How does a protein grip a helical surface where a few greasy side chains lie among many charged and polar ones? Covering leucine and valine is usually favorable, but covering their polar neighbors strips away water that must be made up for. That is the problem a nanobody faces at this site on urease subunit gamma from Blochmanniella pennsylvanica. All structures and binding effects described here are computed, and none has been measured in a laboratory.

The target sequence is: MKLLPREKDKLLLFTAALLAEKRRNRGLKLNYPEAIALISAVILEGAREGKSVAELMDVGKNVLTRDDVMIGVPEMITNVQVEATFSDGTKLVTVHDPII

The starting nanobody is: QVQLQESGGGLVQAGGSLRLSCAASGRTATLLSVGWFRQAPGKEREFVATVFWILGTTVYADFVKGRFTLSRDNAKNMVYLQMNSLKPEDTAVYYCGAATRYYANFRPEDVEYWGQGTQVTVSS

The two are predicted to dock like this:
């Protein structure tokens, strides 16, 4: 089976998010790509479930705390931007400083 | 605000089963953690199980040991706790708790909204 680049990127994102979730549940601190993947996946799934951009901007800030990630990761993530498909079209969701 | 209402408690013999329900209503769109807690007489409220609302990932306390299964119905804003192989030590008031933040280690002090509780009594 051959996937388009965009399809490969989405598969990698969700795979990384699922792994991040399992690691967090085991008590491991998440690294930068894991944190990004988990926050991004929450935004994509929230959009798929019908949440608004405004709701997702709030939700995205509540996914991970400083204690959930390795030292320095919160400062490395100044924003997370995700292009998501909503019932009324594709929109950009930007979550600023998602880990405080 | 968010309102939580538990149901399904009751009296059951050891080895039996019960299914608890938690109905969430109000401003539920930003909830990320919904879970079950329990409190036996004279003890502190303790974590039983939680679900990460958007992704559906579940986490269980160690004492559950596969006997309880948490599930959700997003369309109905319902969370269910199927309790099998019940033991007398499972006797407690069971509470539904929710928060707007994701917690893998969801503790009673992290809960923002509580239900009123439903009594589960397991006779020997």
């Amino acid at each position: 089976m051959k996937l388009l680049p965009r399809e490969k990127d989405k598969l990698l994102l969700f795979t990384a998010a699922l792994l991040a979730e399992k690691r967090r549940n085991r008590g491991l601190k998440l690294n930068y790509p894991e944190a990004i993947a988990l926050i991004s996946a929450v935004i994509l799934e929230g959009a798929r479930e019908g949440k608004s951009v405004a709701e997702l901007m709030d939700v995205g800030k509540n996914v991970l705390t400083r204690d959930d990630v390795m030292i320095g990761v919160p400062e490395m993530i100044t924003n997370v931007q995700v292009e998501a498909t909503f019932s009324d079209g594709t929109k950009l969701v930007t979550v600023h400083d998602p880990i405080i | 605000q968010v309102q939580l209402q538990e149901s399904g408690g009751g009296l059951v013999q050891a080895g039996g089963s019960l299914r608890l329900s938690c109905a969430a209503s109000g401003r539920t769109a930003t909830l990320l953690s919904v879970g079950w807690f329990r409190q036996a007489p004279g003890k502190e409220r303790e974590f039983v199980a939680t679900v990460f609302w958007i992704l559906g990932t579940t986490v269980y306390a160690d004492f559950v040991k596969g006997r309880f299964t948490l599930s959700r119905d997003n369309a109905k804003n319902m969370v269910y706790l199927q309790m099998n192989s019940l033991k007398p030590e499972d006797t407690a008031v069971y509470y539904c708790g929710a928060a707007t933040r994701y917690y893998a280690n969801f503790r009673p002090e992290d809960v923002e909204y509580w239900g009123q509780g439903t009594q589960v009594t397991v006779s020997s």

Residues are numbered sequentially along each chain, not by an antibody scheme. Every replacement is in the nanobody, whose binding loops are CDR1, CDR2 and CDR3.

What happens with asparagine in place of Thr30, glutamate in place of Leu55 and valine in place of Thr100? Leu55 in CDR2 rests against target Val42 and Glu45, while Thr30 in CDR1 grazes target Val59 and Thr100 in CDR3 grazes target Asn62. This design is expected to be a weaker binder than the start. It has no reliable modelled pose, but an acid beside target Glu45 is a plausible liability.

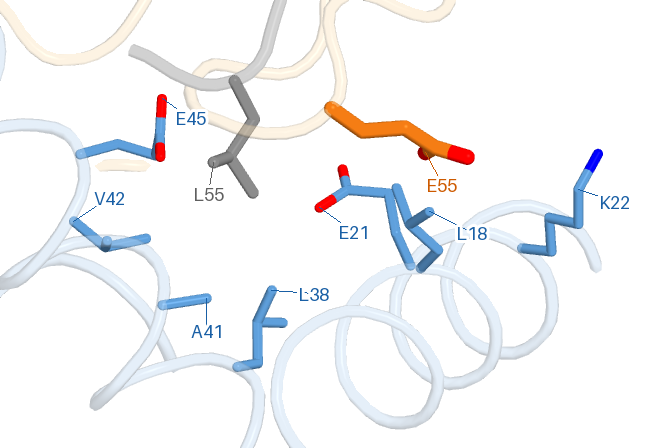
Glutamate in place of Leu55, overlaid on the earlier pose near target Val42 and Glu45, with the old side chain gray, the new one orange and target residues blue. Here and below, any dashes link polar atoms that lie close in one sampled model; the text counts only contacts that most of the models share.

What about threonine in place of Phe52 and valine in place of Tyr102? Phe52 in CDR2 touches target Glu21 and Val42. Tyr102 in CDR3 hydrogen bonds to target Glu21 and Asn25, leans on Arg24 and Val63, and pairs backbone to backbone with Asn62. A much weaker binder is expected. With no dependable pose, the loss cannot be assigned to either replacement.

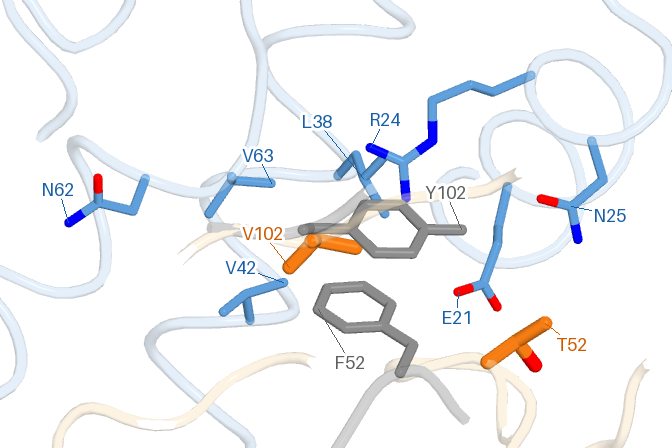
Valine in place of Tyr102 and threonine in place of Phe52, near target Glu21, Arg24 and Val42.

How does the nanobody fare with serine in place of Thr30, lysine in place of Arg101 and proline in place of Ala104? Thr30 skims target Val59. In CDR3, Arg101 hydrogen bonds to target Asn62 and touches Thr65, and Ala104 meets target Arg24 and Asn25. It is expected to be a weaker binder. Proline keeps alanine's contacts, but serine makes no lasting one and lysine only rests on Asn62, so the lost hydrogen bond may contribute.

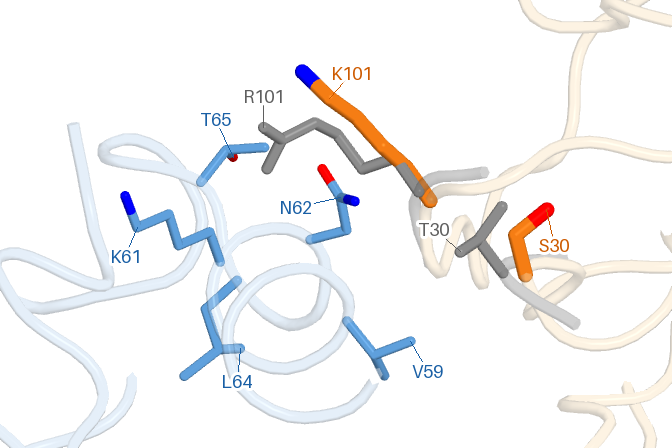
Lysine in place of Arg101 and serine in place of Thr30, near target Val59, Asn62 and Thr65.

What comes of leucine in place of Ala29, tyrosine in place of Phe52 and glycine in place of Ala104? Ala29 in CDR1 makes a backbone hydrogen bond to target Lys51, Phe52 lies against target Glu21 and Val42, and Ala104 against target Arg24 and Asn25. The expectation is a weaker binder. Its placement is uncertain, so contacts offer no explanation.

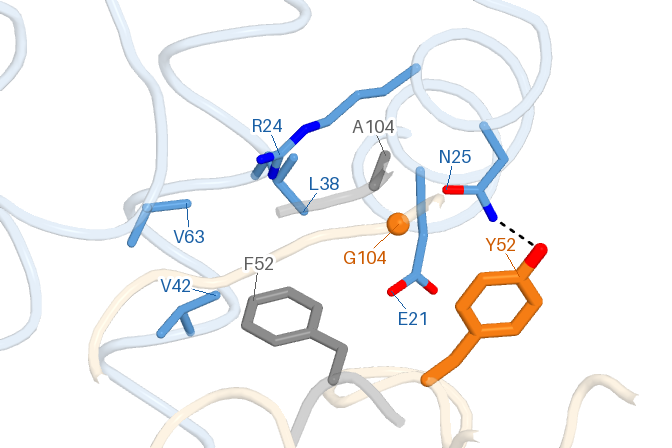
Tyrosine in place of Phe52 and glycine in place of Ala104, near target Glu21, Arg24 and Asn25.

And alanine in place of Leu55, with leucine in place of Ala104? The old residues cover target Val42 and Glu45, and target Arg24 and Asn25, respectively. This design is expected to be a much weaker binder, and no convincing pose emerges. Shortening residue 55 may remove useful hydrophobic contact, or leucine may crowd position 104.

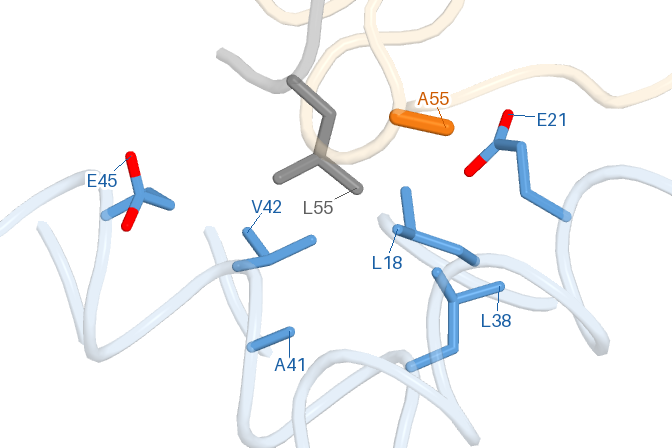
Alanine in place of Leu55, overlaid on the earlier pose near target Ala41, Val42 and Glu45.

What follows from isoleucine in place of Phe52, aspartate in place of Arg101 and leucine in place of Tyr102? Both rings touch target Glu21, and Arg101 and Tyr102 both bond to target Asn62. The result is expected to be a much weaker binder. Without a trustworthy pose, the charge reversal cannot be separated from the ring replacements.

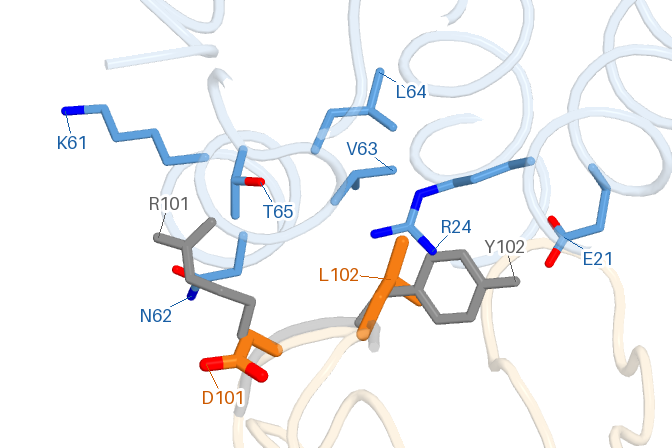
Leucine in place of Tyr102 and aspartate in place of Arg101, overlaid on the earlier pose near target Arg24, Asn62 and Thr65.

How about histidine in place of Ala29 and aspartate in place of Phe52? Ala29 bonds through its backbone to target Lys51, and Phe52 adjoins target Glu21 and Val42. A much weaker binder is expected here. The pose is unresolved, though repulsion between aspartate and target Glu21 is a reasonable guess.

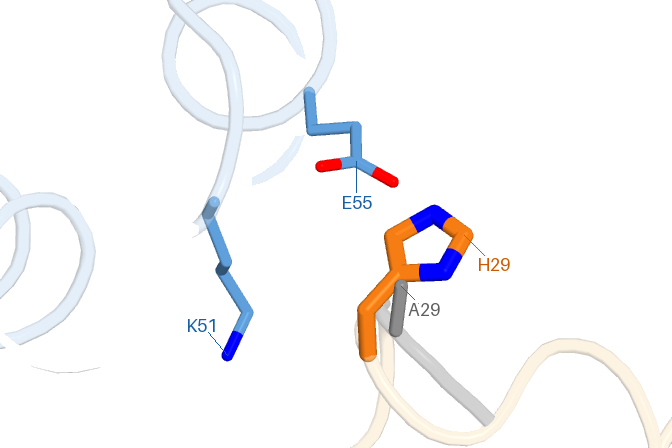
Histidine in place of Ala29, near target Lys51 and Glu55.

What does isoleucine in place of Phe52 do alongside valine in place of Tyr102? Between them, the rings reach target Glu21, Arg24, Asn25, Val42 and Val63. This pairing is expected to be a much weaker binder and cannot be placed reliably. Both new side chains branch next to the backbone, which may fit these loops poorly.

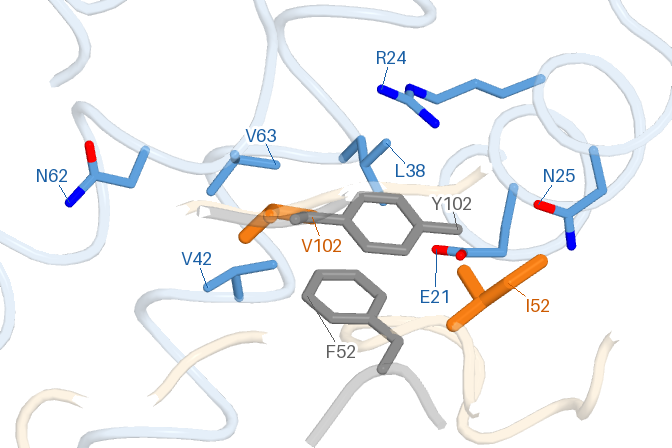
Valine in place of Tyr102 and isoleucine in place of Phe52, overlaid on the earlier pose near target Glu21, Val42 and Val63.

What does asparagine in place of Phe52 do alongside glycine in place of Tyr102? The same rings, both against target Glu21, are at stake. This design is expected to be a much stronger binder and becomes the best design so far, so both replacements carry forward. Asn52 only brushes target Glu21 and Arg24, while Gly102 keeps the backbone bond to target Asn62. The rings are evidently dispensable, but the sparser contacts do not explain the gain. Perhaps less bulk lets the loops settle more comfortably.

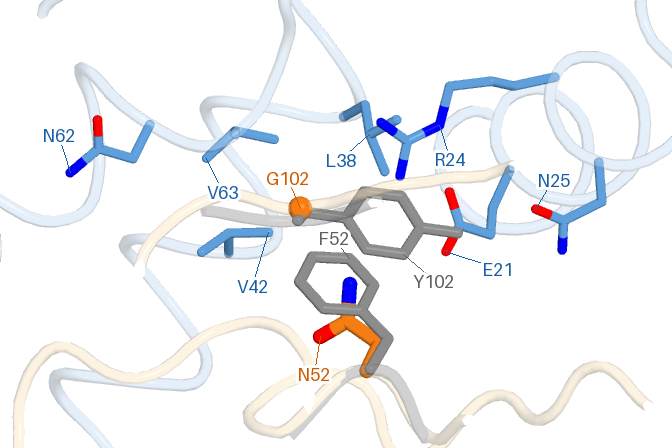
Glycine in place of Tyr102 and asparagine in place of Phe52, near target Glu21, Arg24 and Asn62.

What is the effect of glycine in place of Ala29, alanine in place of Gly102 and glycine in place of Ala104? Ala29 now meets target Lys51 and Glu55, Gly102 bonds to target Asn62, and Ala104 touches target Arg24. The design is expected to be about as strong a binder and is not kept. The backbone bonds survive, Ala102 reaches target Val63, and Asn52 and Thr100 gain hydrogen bonds. Packing lost at the two new glycines may offset those gains.

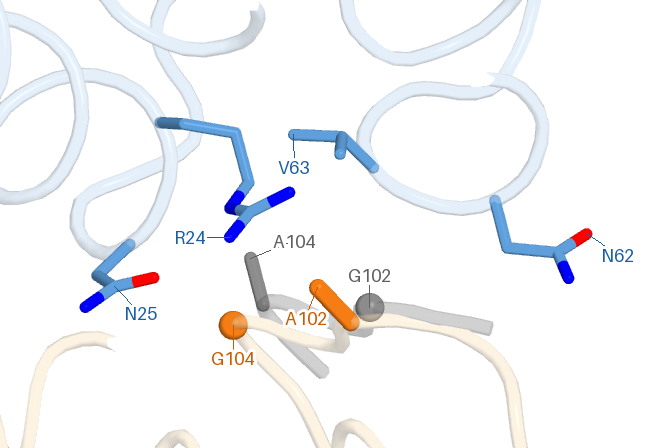
Alanine in place of Gly102 and glycine in place of Ala104, near target Arg24, Asn62 and Val63.

Where do arginine in place of Leu32, serine in place of Thr57 and alanine in place of Thr100 lead? Leu32 in CDR1 nestles against target Val59, Asn62 and Val63, Thr57 in CDR2 hydrogen bonds to target Glu21, and Thr100 grazes target Asn62. The expected result is a much weaker binder. There is no credible pose, but forcing a charge against two valines is a likely cost.

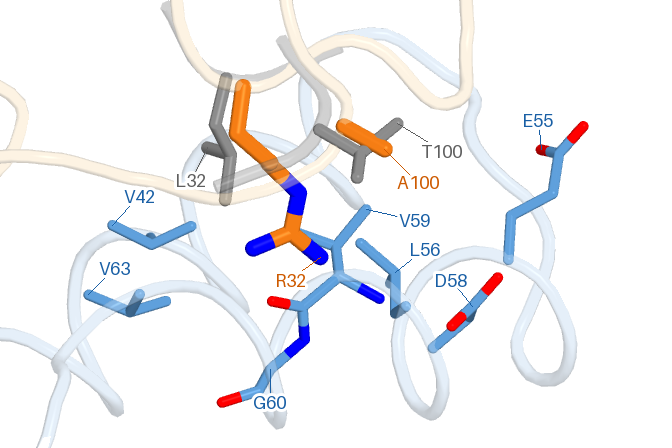
Arginine in place of Leu32 and alanine in place of Thr100, overlaid on the earlier pose near target Asp58, Val59 and Val63.

What if arginine in place of Leu32 comes with phenylalanine in place of Arg101 and serine in place of Gly102? Leu32 covers target Val59 and Val63, and all three contact target Asn62. This too is expected to be a much weaker binder, with no settled pose. Suspicion falls on the shared Arg32, although neither design isolates it.

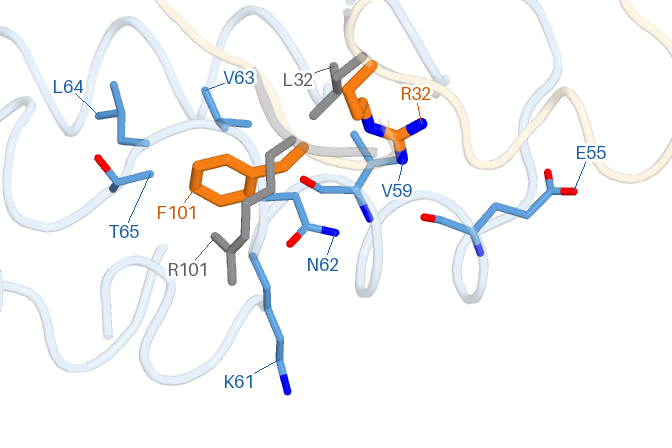
Arginine in place of Leu32 and phenylalanine in place of Arg101, overlaid on the earlier pose near target Val59, Asn62 and Thr65.

How do asparagine in place of Ser33, phenylalanine in place of Asn52 and aspartate in place of Gly102 play out? Ser33 in CDR1 has no consistent contact, Asn52 skims target Glu21 and Arg24, and Gly102 bonds to target Asn62. A much weaker binder is expected. Asp102 forms a salt bridge with target Arg24 but also sits near the negative Glu21, which the restored Phe52 touches. Repulsion may outweigh the bridge, and CDR1 also loses some contact with target Val59 and Val63.

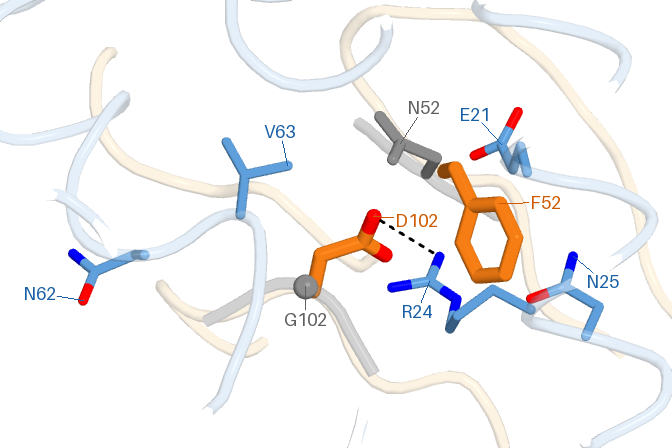
Aspartate in place of Gly102 and phenylalanine in place of Asn52, near target Glu21 and Arg24.

What about phenylalanine in place of Ile54, glutamine in place of Arg101 and asparagine in place of Asp110? Ile54 in CDR2 touches target Val42, Glu45 and Lys51, Arg101 rests on target Asn62, and Asp110 in CDR3 has no regular partner on the target. This design is expected to be a stronger binder, and all three replacements join the best design so far. Phe54 spans target Val42, Gly46, Lys51 and Val59, plausibly filling the space that a glycine leaves on a helix. Gln101 bonds to the backbone of target Asn62 and Asn52 to target Glu21, which may also help, though Ala29 loses its bond to target Lys51.

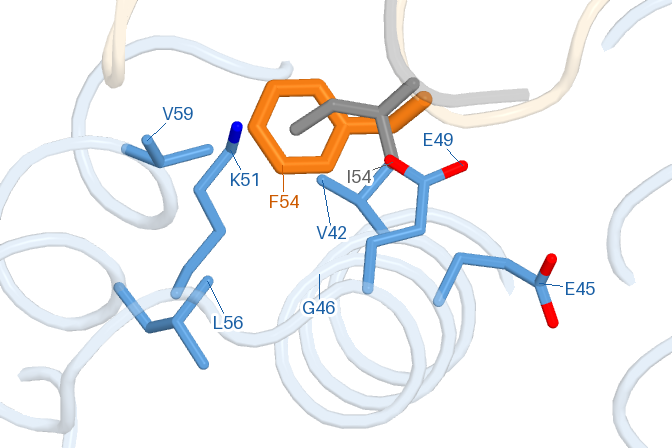
Phenylalanine in place of Ile54, near target Val42, Gly46, Lys51 and Val59.

What happens with asparagine in place of Phe54, isoleucine in place of Thr57 and arginine in place of Gln101? Phe54 covers the patch around target Gly46, while Thr57 and Gln101 bond to target Glu21 and Asn62, respectively. The design is expected to be a much weaker binder. Asn54 reaches only target Val42, Ile57 touches target Leu18 and Glu21 with no hydrogen bond, and Arg101 touches only target Thr65. The cost probably combines lost hydrophobic cover with lost hydrogen bonds.

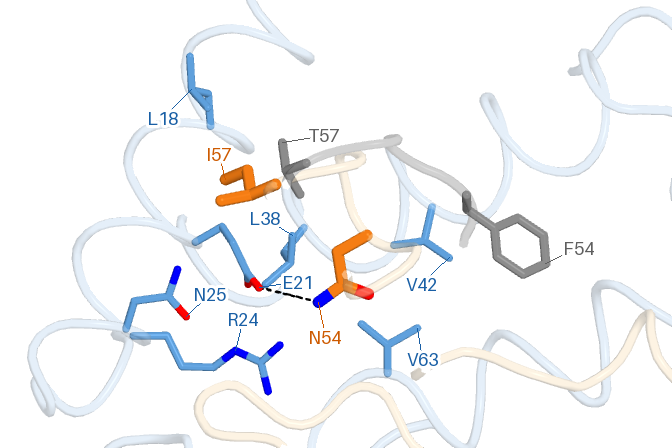
Asparagine in place of Phe54 and isoleucine in place of Thr57, with the old binder overlaid on the new pose near target Leu18, Glu21 and Val42.

What comes of serine in place of Thr30, phenylalanine in place of Leu32 and proline in place of Leu55? Thr30 now lies against target Asp58 and Val59, Leu32 against target Val59, Asn62 and Val63, and Leu55 against target Ala41 and Val42. A much weaker binder is expected. Phe32 and the nanobody's Trp53 gain contacts, but Ser30 disengages, Pro55 shifts to target Leu18 and Glu21, Phe54 leaves target Gly46, and Asn52 loses its hydrogen bond. This suggests a distortion of CDR2 that the new contacts cannot repay.

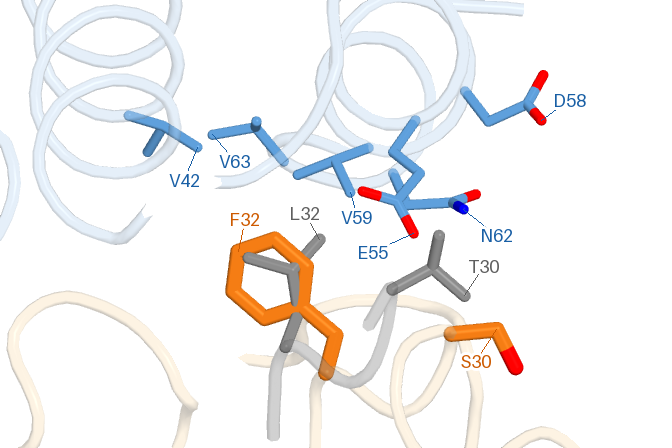
Phenylalanine in place of Leu32 and serine in place of Thr30, near target Val42, Asp58 and Val59.

How about alanine in place of Thr30, isoleucine in place of Leu55 and threonine in place of the nanobody's own Val59? Thr30 touches target Asp58 and Val59, Leu55 touches target Ala41 and Val42, and the CDR2 valine touches target Asn25. Modest as these replacements look, the design is expected to be a much weaker binder. No firm pose shows why, though shape may matter as much as greasiness at position 55.

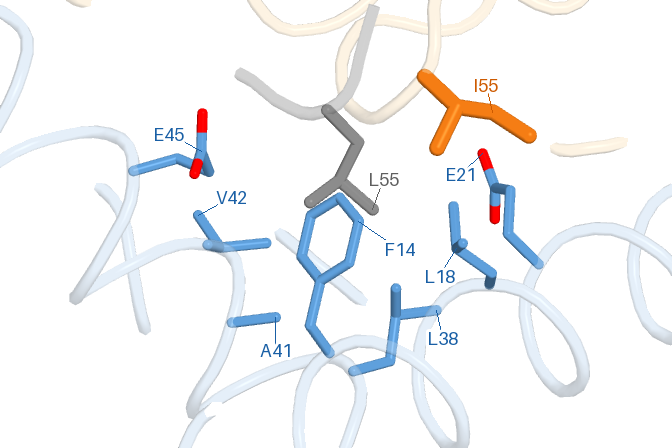
Isoleucine in place of Leu55, near target Leu38, Ala41 and Val42.

What follows from lysine in place of Thr30 and tyrosine in place of Leu32? Both old residues lean on target Val59, with Thr30 also meeting target Asp58 and Leu32 meeting target Asn62 and Val63. The expectation is a much weaker binder. Its placement is uncertain, but the larger side chains may not fit between CDR1 and the target helix.

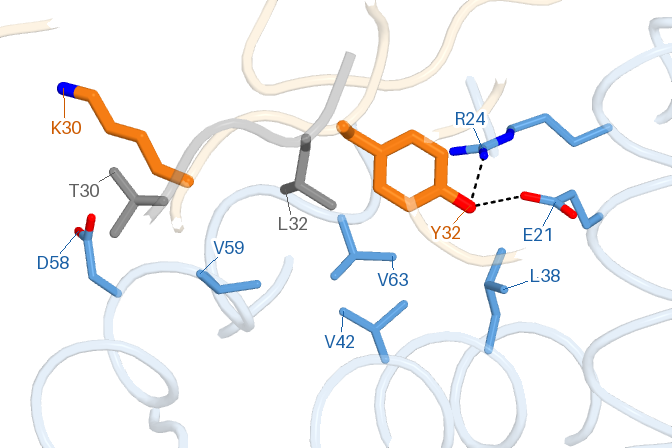
Tyrosine in place of Leu32 and lysine in place of Thr30, near target Asp58, Val59 and Val63.

Where do lysine in place of Thr100, arginine in place of Gln101 and leucine in place of Gly102 lead? Thr100 grazes target Asn62, and the other two bond to its backbone. This design is expected to be a stronger binder, and all three replacements are kept. Lys100 forms a salt bridge with target Asp58, and Arg101 rests on target Asn62 and Thr65. Leu102 retains the backbone pairing, adds a backbone bond to target Arg24 and lies against Arg24 and Val63. The bridge and added packing probably share the credit. Leu102 and a return to Arg101 each appear in earlier losing designs, so their surroundings seem to matter.

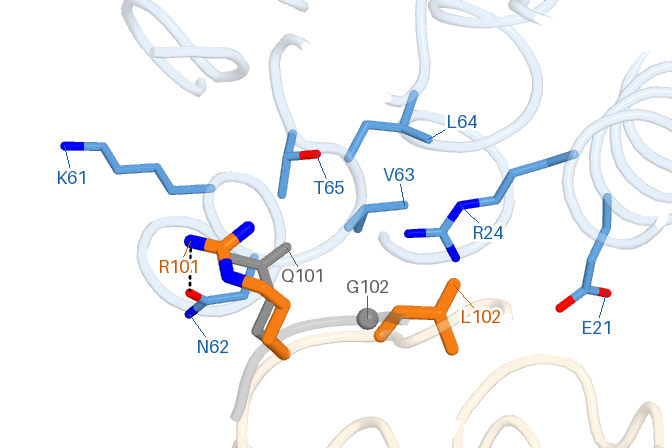
Leucine in place of Gly102 and arginine in place of Gln101, near target Arg24, Asn62, Val63 and Thr65.

That design is the best overall, carrying Asn52, Phe54, Lys100, Leu102 and Asn110 as its differences from the start. It is expected to be a much stronger binder than the starting nanobody, and its interface is modelled with confidence.

Its sequence is: QVQLQESGGGLVQAGGSLRLSCAASGRTATLLSVGWFRQAPGKEREFVATVNWFLGTTVYADFVKGRFTLSRDNAKNMVYLQMNSLKPEDTAVYYCGAAKRLYANFRPENVEYWGQGTQVTVSS

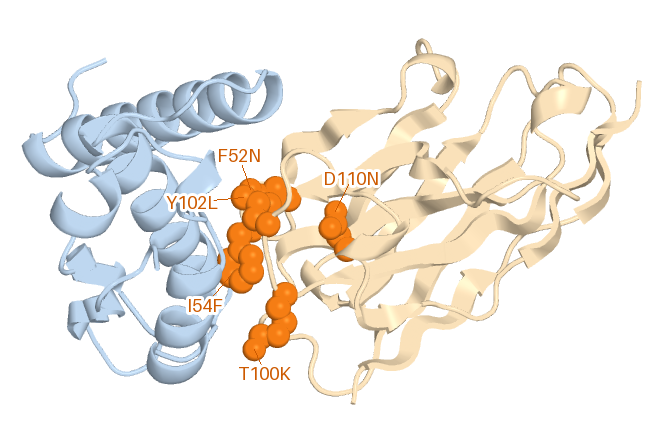
The whole final complex, with the target pale blue, the binder pale orange and side chains that differ from the start as orange spheres.

So what does this target want? The predictions favor well-fitted hydrophobic side chains over its valines: Leu32 on target Val59 and Val63, Phe54 across target Val42 and Gly46, and Leu55 on target Ala41 and Val42, with Thr30 alongside on target Val59. Around them, they favor partners for the target's acids. Small polar Asn52 and Thr57 bond to target Glu21, Lys100 pairs with target Asp58, and framework Arg72 and Asn74 engage target Glu49.

In CDR3, the predictions favor arginine or glutamine at position 101 and a backbone bond from position 102 to target Asn62. Glycine, alanine and leucine can each serve at 102 in designs that have Asn52, so those two positions are best considered together.

They disfavor designs with an acid near target Glu21 or Glu45, a charged or aromatic residue at 32, or any of the tested substitutes for Leu55. Because every design combines replacements, these are patterns across designs rather than isolated effects.